The target is a murein hydrolase activator EnvC family protein from an unclassified Frigoribacterium, possibly a single domain of it.

Target sequence: MWAWPVASPHPVVRPFVGPPNPWSPGHRGIDVGTTEGSVVTAPDDGVVHFAGVVVDRPVLSIAHSGGVLSSFEPVVADVSKGDVVTRGQTVGVLVPGHCSDRPCLHVGARIDGEYVSPLLFLGGMEPSVLLPTRPR

Starting minibinder sequence: LEDALKIYYKIFSDLKSRFERRGGSVSQLSPSSNDRIERFYAMLDRVDSLQSQGDDKGVLRVLAAMRELLREARRELRQ

A model of the two together, with the target as the first chain:
Amino acid sequence: MWAWPVASPHPVVRPFVGPPNPWSPGHRGIDVGTTEGSVVTAPDDGVVHFAGVVVDRPVLSIAHSGGVLSSFEPVVADVSKGDVVTRGQTVGVLVPGHCSDRPCLHVGARIDGEYVSPLLFLGGMEPSVLLPTRPR
Amino acid sequence: LEDALKIYYKIFSDLKSRFERRGGSVSQLSPSSNDRIERFYAMLDRVDSLQSQGDDKGVLRVLAAMRELLREARRELRQ
């Protein structure tokens, strides 16, 4: 179970849209509406996996147990790769650039390199549509 | 756009698998290999947003960055 990485209110302003193929355009996370300059906190205990600028946008990701990875952009990290973080710990600040109409944070989730909706961890949603043989 | 992404993703997927196998233990990937893997995923995420905004120049810039990243990763595997 993940904590929301920004303080309430945190509406989902753009939902996860799993791409039809791994390379196809889609939406590999959710966009969470928030306030300008929001403090970003770790959704769960983990180790900072990546913190750096990718094509002029700062990106942060955290490795959690069970092959789970969380990712956040655009976030200027207060932490560095390899740092241990605890659930709810401040890890950085949101900067502008992602949503055009309001401050927003892109939150991504991967399990063993495969994109899933972050709402599986934030909202307690079961992944039944991805694993048709698995009971809910 | 999708044709170019398919080519780059397949190259990325092959290179990622080779890095993981070469490490012998997945947890022992080199910092530069790990960094490149995460940068590629971030570029996929970025294409999503740029495409939805109709920013064709931005998409082309990210595609160029993907190509350069894959060239560097291929060079690393030859060492």

All structures here are models, and every effect on binding is a computed estimate that has not been checked by experiment.

The first mutant changes binder leucine 5 to glutamate and glutamate 38 to tryptophan. In the starting design, the initial baseline, Leu5 rests against target Trp23 and Pro25, while Glu38 contacts target His49 and Phe50 and forms a salt bridge with Arg110. The mutant ranks worse. Trp38 covers more of the target's strands but gives up the salt bridge, and Glu5 loses Pro25. Either loss could be responsible.

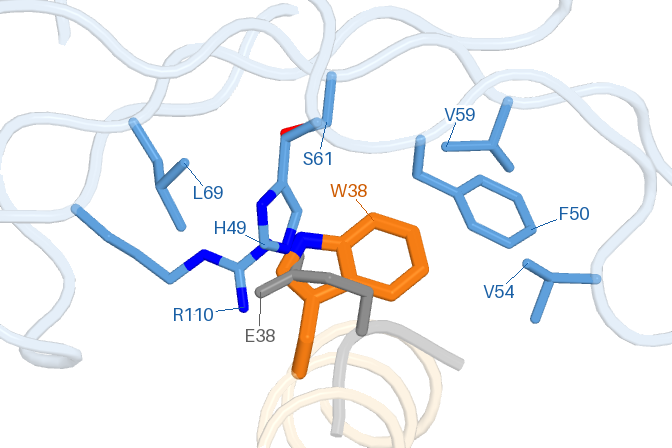
Glutamate 38 to tryptophan near target His49, Phe50 and Arg110, with the old side chain gray, the new one orange and target residues blue. Throughout, dashed lines are the polar contacts of just the one model drawn; the discussion ignores those that don't recur across predictions.

Next, glutamate 38 to asparagine is paired with arginine 39 to glutamine. Beside Glu38 on helix 2, Arg39 touches target Phe50 and hydrogen-bonds to the Val53 backbone. The pair is expected to hurt. Asn38 keeps a hydrogen bond to target His49, but the Arg110 salt bridge and the Val53 bond disappear, suggesting that these shorter, neutral side chains are poor substitutes.

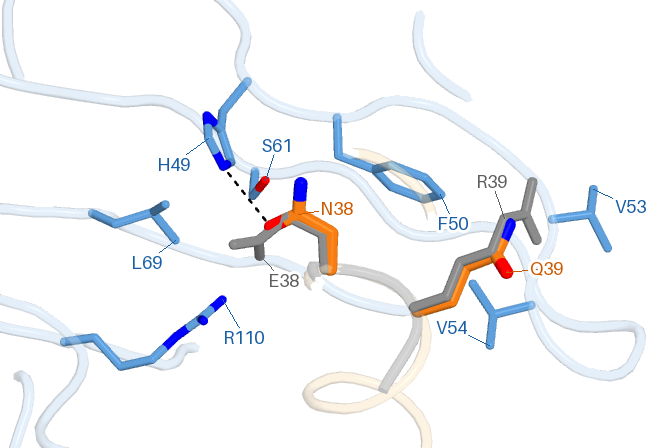
Glutamate 38 to asparagine and arginine 39 to glutamine, with target His49, Phe50, Val53 and Arg110.

Further along helix 2, the swaps are serine 52 to asparagine and glutamine 53 to glutamate. Ser52 grazes target Arg14, and Gln53 hydrogen-bonds to the target His98 backbone. The ranking is about the same, and the baseline stays. Asn52 settles against Arg14 while Glu53 loses the backbone bond, so the effects may cancel.

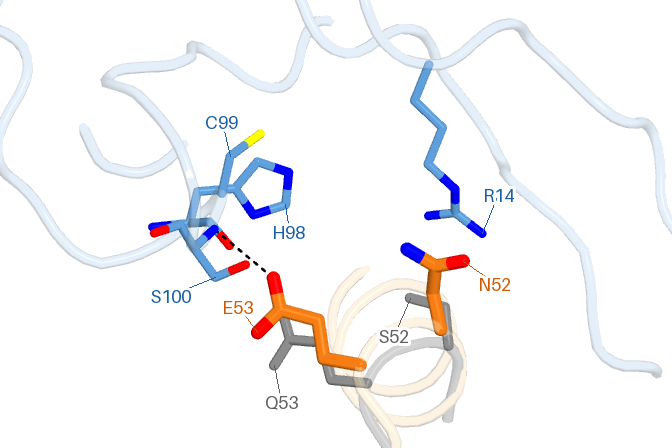
Serine 52 to asparagine and glutamine 53 to glutamate, with target Arg14 and His98.

Alanine 42 to phenylalanine and aspartate 45 to glutamate alter the middle of helix 2. Ala42 touches target Val54 and Val59, and Asp45 hydrogen-bonds to target Tyr115 near the like-charged Glu73. This mutant ranks better and becomes the baseline. Phe42 extends to target Ser61 and Ser71, while Glu45 reaches Arg28 and adds a hydrogen bond to His106. Both larger side chains probably fill space that was unused, though their contributions cannot be separated.

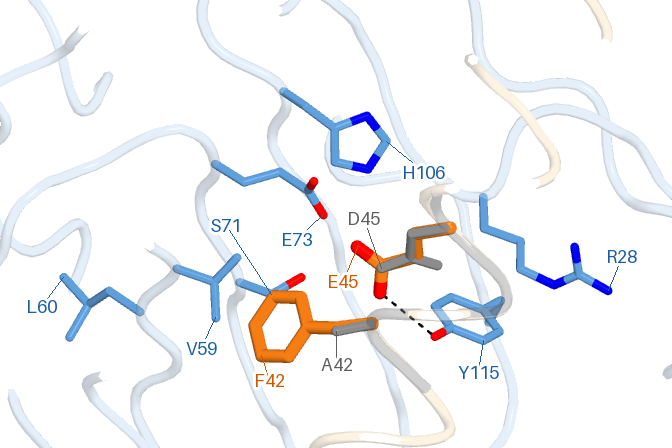
Alanine 42 to phenylalanine and aspartate 45 to glutamate, with target Val59, Ser71, His106 and Tyr115.

The next mutant combines glutamate 2 to methionine, lysine 6 to tryptophan, asparagine 34 to glutamine and tyrosine 41 to threonine. On the target, Glu2 hydrogen-bonds to Ser24, Lys6 touches Trp23, Asn34 brushes Lys81, and Tyr41 lies against Arg110 and Tyr115. The set is predicted to diminish binding. Trp6 retains its partner, but Met2 loses the hydrogen bond, Gln34 has no stable contact and Thr41 hardly reaches the target. Removing the ring at 41 is one plausible cost.

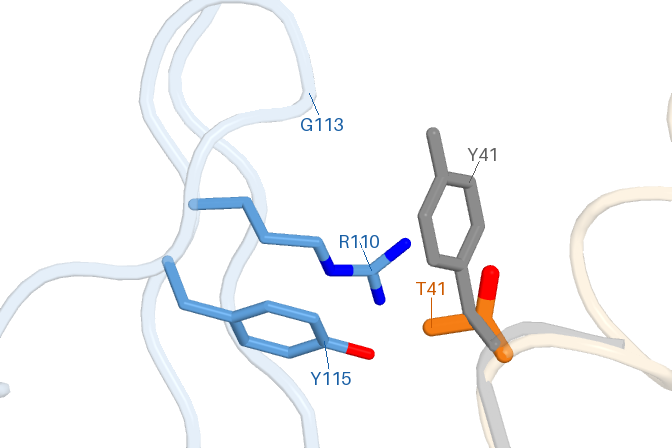
Tyrosine 41 to threonine, with target Arg110, Gly113 and Tyr115.

Arginine 46 to histidine is tested with aspartate 48 to methionine. Arg46 hydrogen-bonds to the backbone of target Val54 and Val55. Asp48 does the same with target Gly26 and Arg28, and also pairs with the charge of Arg28. The result ranks worse. His46 touches only target Arg57, and Met48 lies along Ser24, Pro25 and Arg28. The new contacts apparently fail to repay the lost polar bonds.

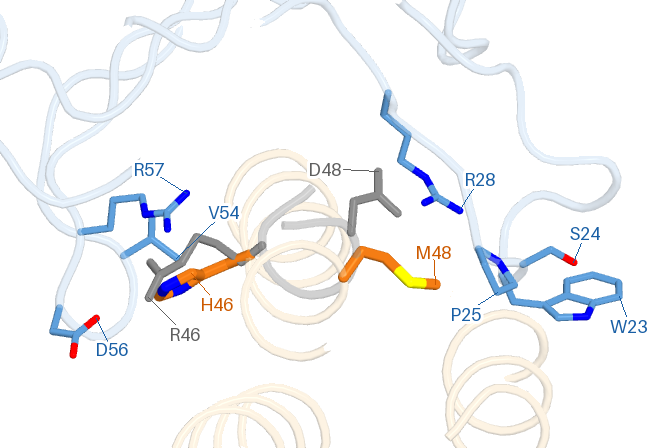
Arginine 46 to histidine and aspartate 48 to methionine, with target Pro25, Arg28, Val54 and Arg57.

Another mutant carries aspartate 35 to tyrosine and leucine 44 to tyrosine. Asp35 touches target Phe50 and forms a salt bridge with Lys81, while Leu44 leans on target Arg28. These swaps are expected to hurt. Tyr44 gains target Trp23, but Tyr35 keeps only Phe50. The lost charge pair may matter more than the added aromatic contact.

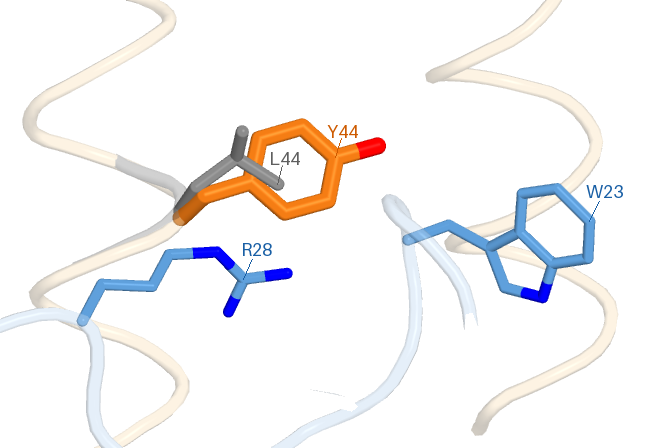
Leucine 44 to tyrosine, with target Trp23 and Arg28.

Phenylalanine 42 to glutamate and glutamate 45 to lysine replace the ring over target Val54 and Val59 and the acid bonded to target His106 and Tyr115. The mutant ranks far worse, even though Lys45 forms a salt bridge with target Glu73. Glu42 puts a negative charge against the valines and near Glu73, which is probably costly, and Lys45 loses the hydrogen bonds to His106 and Tyr115.

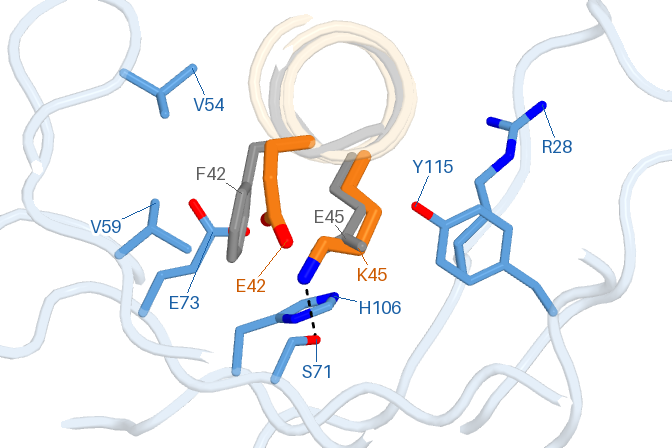
Phenylalanine 42 to glutamate and glutamate 45 to lysine, with target Val54, Val59, Glu73, His106 and Tyr115.

The following swaps are leucine 1 to methionine, arginine 46 to phenylalanine, serine 49 to asparagine and serine 52 to tyrosine. Arg46 makes its backbone bonds close to the like-charged target Arg57. The others only skim the target: Leu1 at Pro25, Ser49 around His98 and Ser52 at Arg14. The combination is predicted to boost binding and becomes the baseline. Phe46 spreads across target Val54, Val55, Arg57, Val59 and Glu73, likely trading charge repulsion for nonpolar contact. Asn49 hydrogen-bonds to the His98 backbone and Tyr52 rests on Arg14, so both may contribute. Met1 makes no lasting contact.

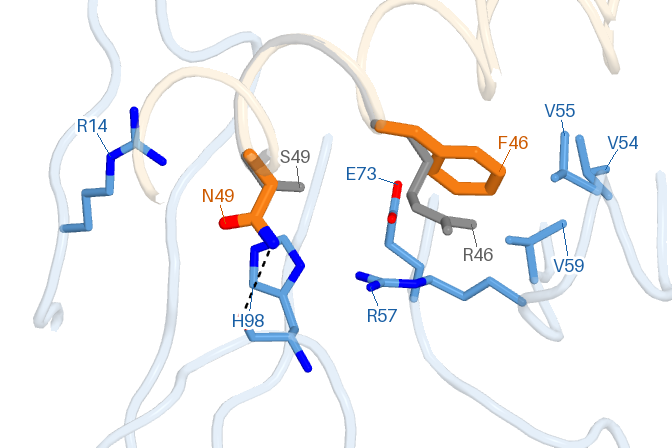
Arginine 46 to phenylalanine and serine 49 to asparagine, with target Val54, Val55, Arg57, Val59 and His98.

Glycine 23 to alanine and asparagine 34 to serine change a helix 1 residue with no stable target contact and a helix 2 residue that brushes target Lys81. This mutant ranks better, and both swaps are carried forward. Ala23 stays clear of the target and Ser34 only grazes His49 and Lys81, so the contacts do not explain the gain. Alanine may stabilize the helix relative to glycine.

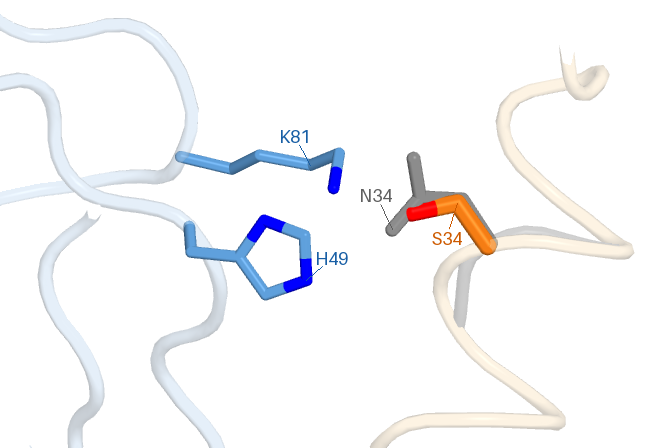
Asparagine 34 to serine, with target His49 and Lys81.

Aspartate 35 to proline and glutamate 38 to arginine replace the partners of target Lys81 and Arg110, respectively. The pair is predicted to diminish binding sharply. Pro35 loses steady contact with the target, and Arg38 brings a positive charge near Lys81. Losing both salt bridges is a likely cause, and proline may also distort the helix.

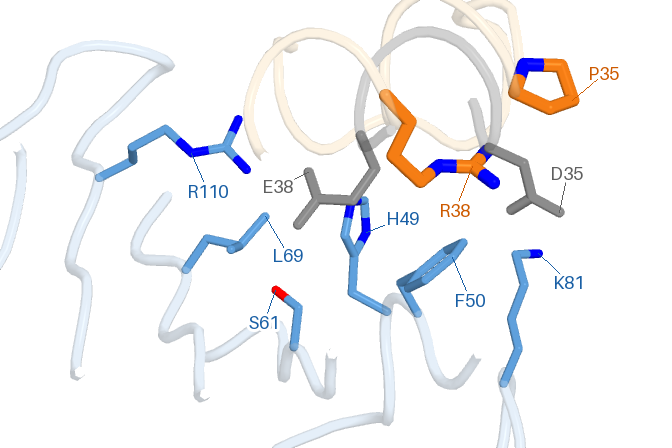
Aspartate 35 to proline and glutamate 38 to arginine, with target Phe50, Lys81 and Arg110.

Leucine 5 to tyrosine accompanies aspartate 48 to asparagine. Leu5 touches target Trp23, while Asp48 grips the target loop from Gly26 to Arg28. The mutant ranks worse. Both new residues hydrogen-bond to Arg28, but Asn48 lacks the salt bridge and the backbone bonds. This suggests that the loop prefers an acid to an amide of similar shape.

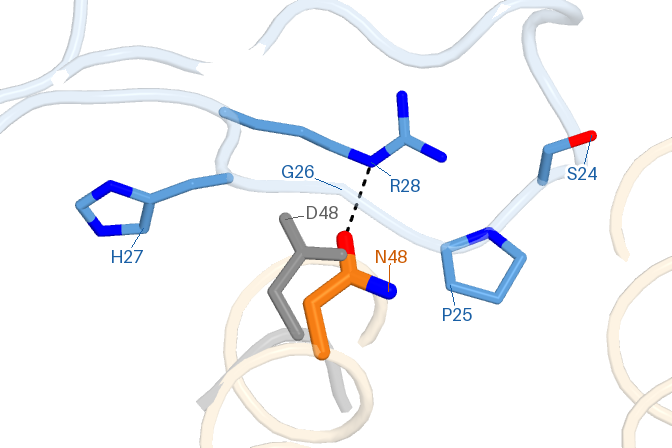
Aspartate 48 to asparagine, with target Gly26, His27 and Arg28.

Aspartate 48 to glutamate is then combined with arginine 61 to tyrosine. Asp48 pairs with target Arg28, and Arg61, on helix 3, pairs with target Asp56. The ranking is essentially unchanged, and neither swap is kept. Glu48 preserves the salt bridge and backbone bonds, consistent with charge mattering more than length here. Tyr61 exchanges its salt bridge for contact with target Val55.

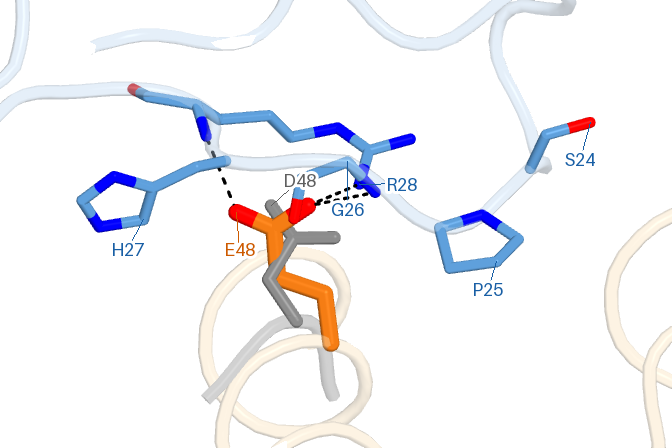
Aspartate 48 to glutamate, with target Gly26, His27 and Arg28.

Lysine 10 to asparagine and glutamine 51 to valine affect residues that touch target Trp23 and graze target Pro25, respectively. The mutant ranks level with the baseline, which stands. Asn10 largely withdraws from Trp23 as Val51 closes on Pro25, so these contacts may be minor or offsetting.

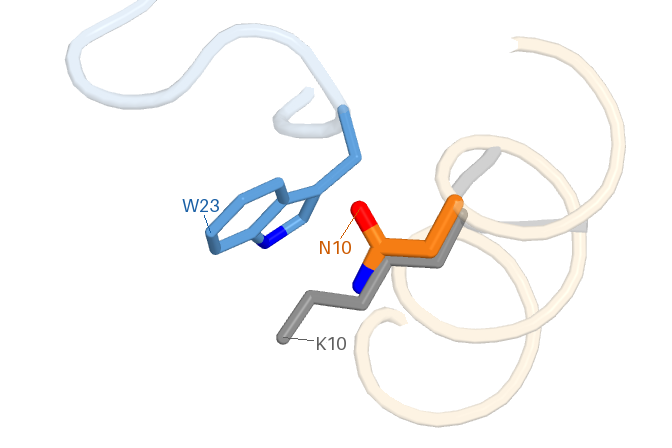
Lysine 10 to asparagine, with target Trp23.

Lysine 6 to arginine comes with asparagine 49 to glutamine. Lys6 lies against target Trp23, and Asn49 bonds to the target His98 backbone. Predicted binding is about the same, so the baseline holds. Arg6 keeps its contact, and Gln49 keeps its bond while adding others to target Arg14 and His98. Those additions may be offset by the loss of the salt bridge between binder Arg61 and target Asp56.

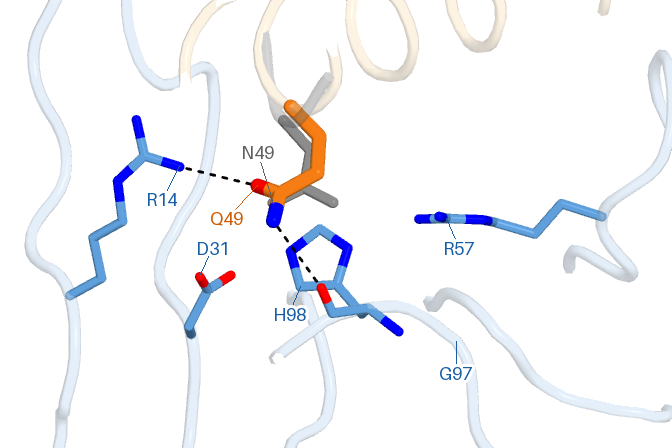
Asparagine 49 to glutamine, with target Arg14, Arg57 and His98.

Lysine 6 to arginine, beside target Trp23, is also tested with phenylalanine 46 to leucine, where the ring spans the target's valines, Arg57 and Glu73. The mutant ranks about equal to the baseline and is not adopted. Leu46 loses target Val59 and Glu73 but retains Val54, Val55 and Arg57, suggesting that nonpolar bulk suffices without a ring.

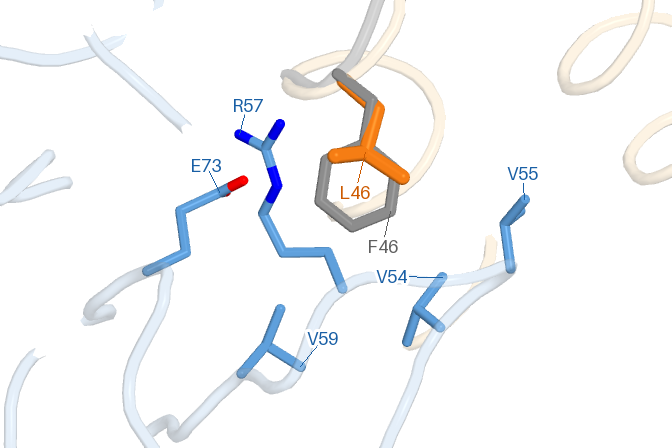
Phenylalanine 46 to leucine, with target Val54, Val55, Arg57, Val59 and Glu73.

A further mutant combines tyrosine 9 to phenylalanine, glutamate 38 to aspartate, arginine 39 to lysine and glutamate 45 to arginine. On the target, Tyr9 touches Pro22 and Trp23, Glu38 bonds to Ser61 and Arg110, Arg39 to the Val53 backbone, and Glu45 to His106 and Tyr115. The set is expected to hurt. Phe9 keeps its contacts and Asp38 its salt bridge, but the hydrogen bonds from these positions to Ser61, Val53 and Tyr115 vanish. Arg45 pairs with target Glu73, yet binder Phe42 slips away from target Val54 and Ser71, perhaps crowded by the longer side chain.

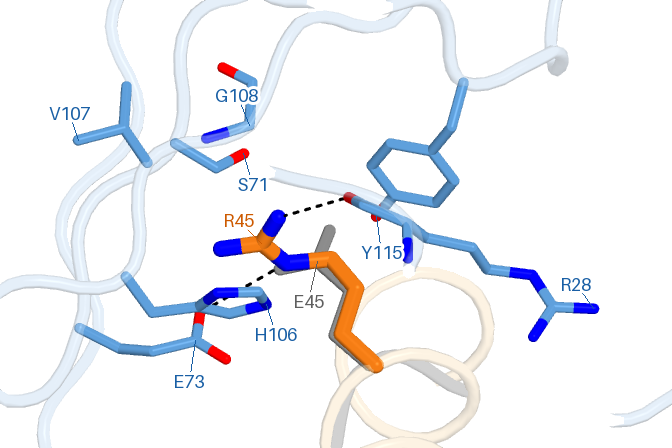
Glutamate 45 to arginine, with target Arg28, Glu73, His106 and Tyr115.

The best design overall carries Met1, Ala23, Ser34, Phe42, Glu45, Phe46, Asn49 and Tyr52. It ranks far better than the starting design, and its interface is predicted with confidence.

Final sequence: MEDALKIYYKIFSDLKSRFERRAGSVSQLSPSSSDRIERFYFMLEFVDNLQYQGDDKGVLRVLAAMRELLREARRELRQ

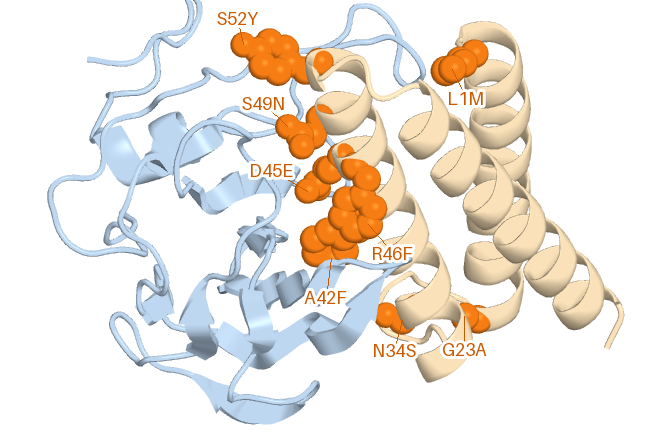
The final complex, with the target pale blue, the binder pale orange and side chains that differ from the start as orange spheres.

The predictions favor a binder whose helix 2 carries most of the interface, although the swaps come in groups and single-position preferences remain inferences. The target's patch of Val54, Val55 and Val59 suits large nonpolar side chains: phenylalanine at binder position 42, and phenylalanine or leucine at 46. Around it, the models favor acids facing the target's positive charges, with Asp35 at Lys81, Glu38 at Arg110, and aspartate or glutamate at position 48 against Arg28 and its loop backbone. Binder Glu45 appears well suited to target His106 and Tyr115, Tyr41 to Arg110 and Tyr115, and Arg39 to the Val53 backbone. An amide at binder position 49 can bond to target His98, while helix 1 covers target Trp23 and tolerates some variation at positions 6 and 10.

The predictions argue against removing the acids at binder positions 35, 38 and 48, placing a charge at 42, shrinking Tyr41 or introducing proline at 35. They also give no support to a positive residue at 45: both mutants that pair it with target Glu73 rank worse despite the new salt bridge.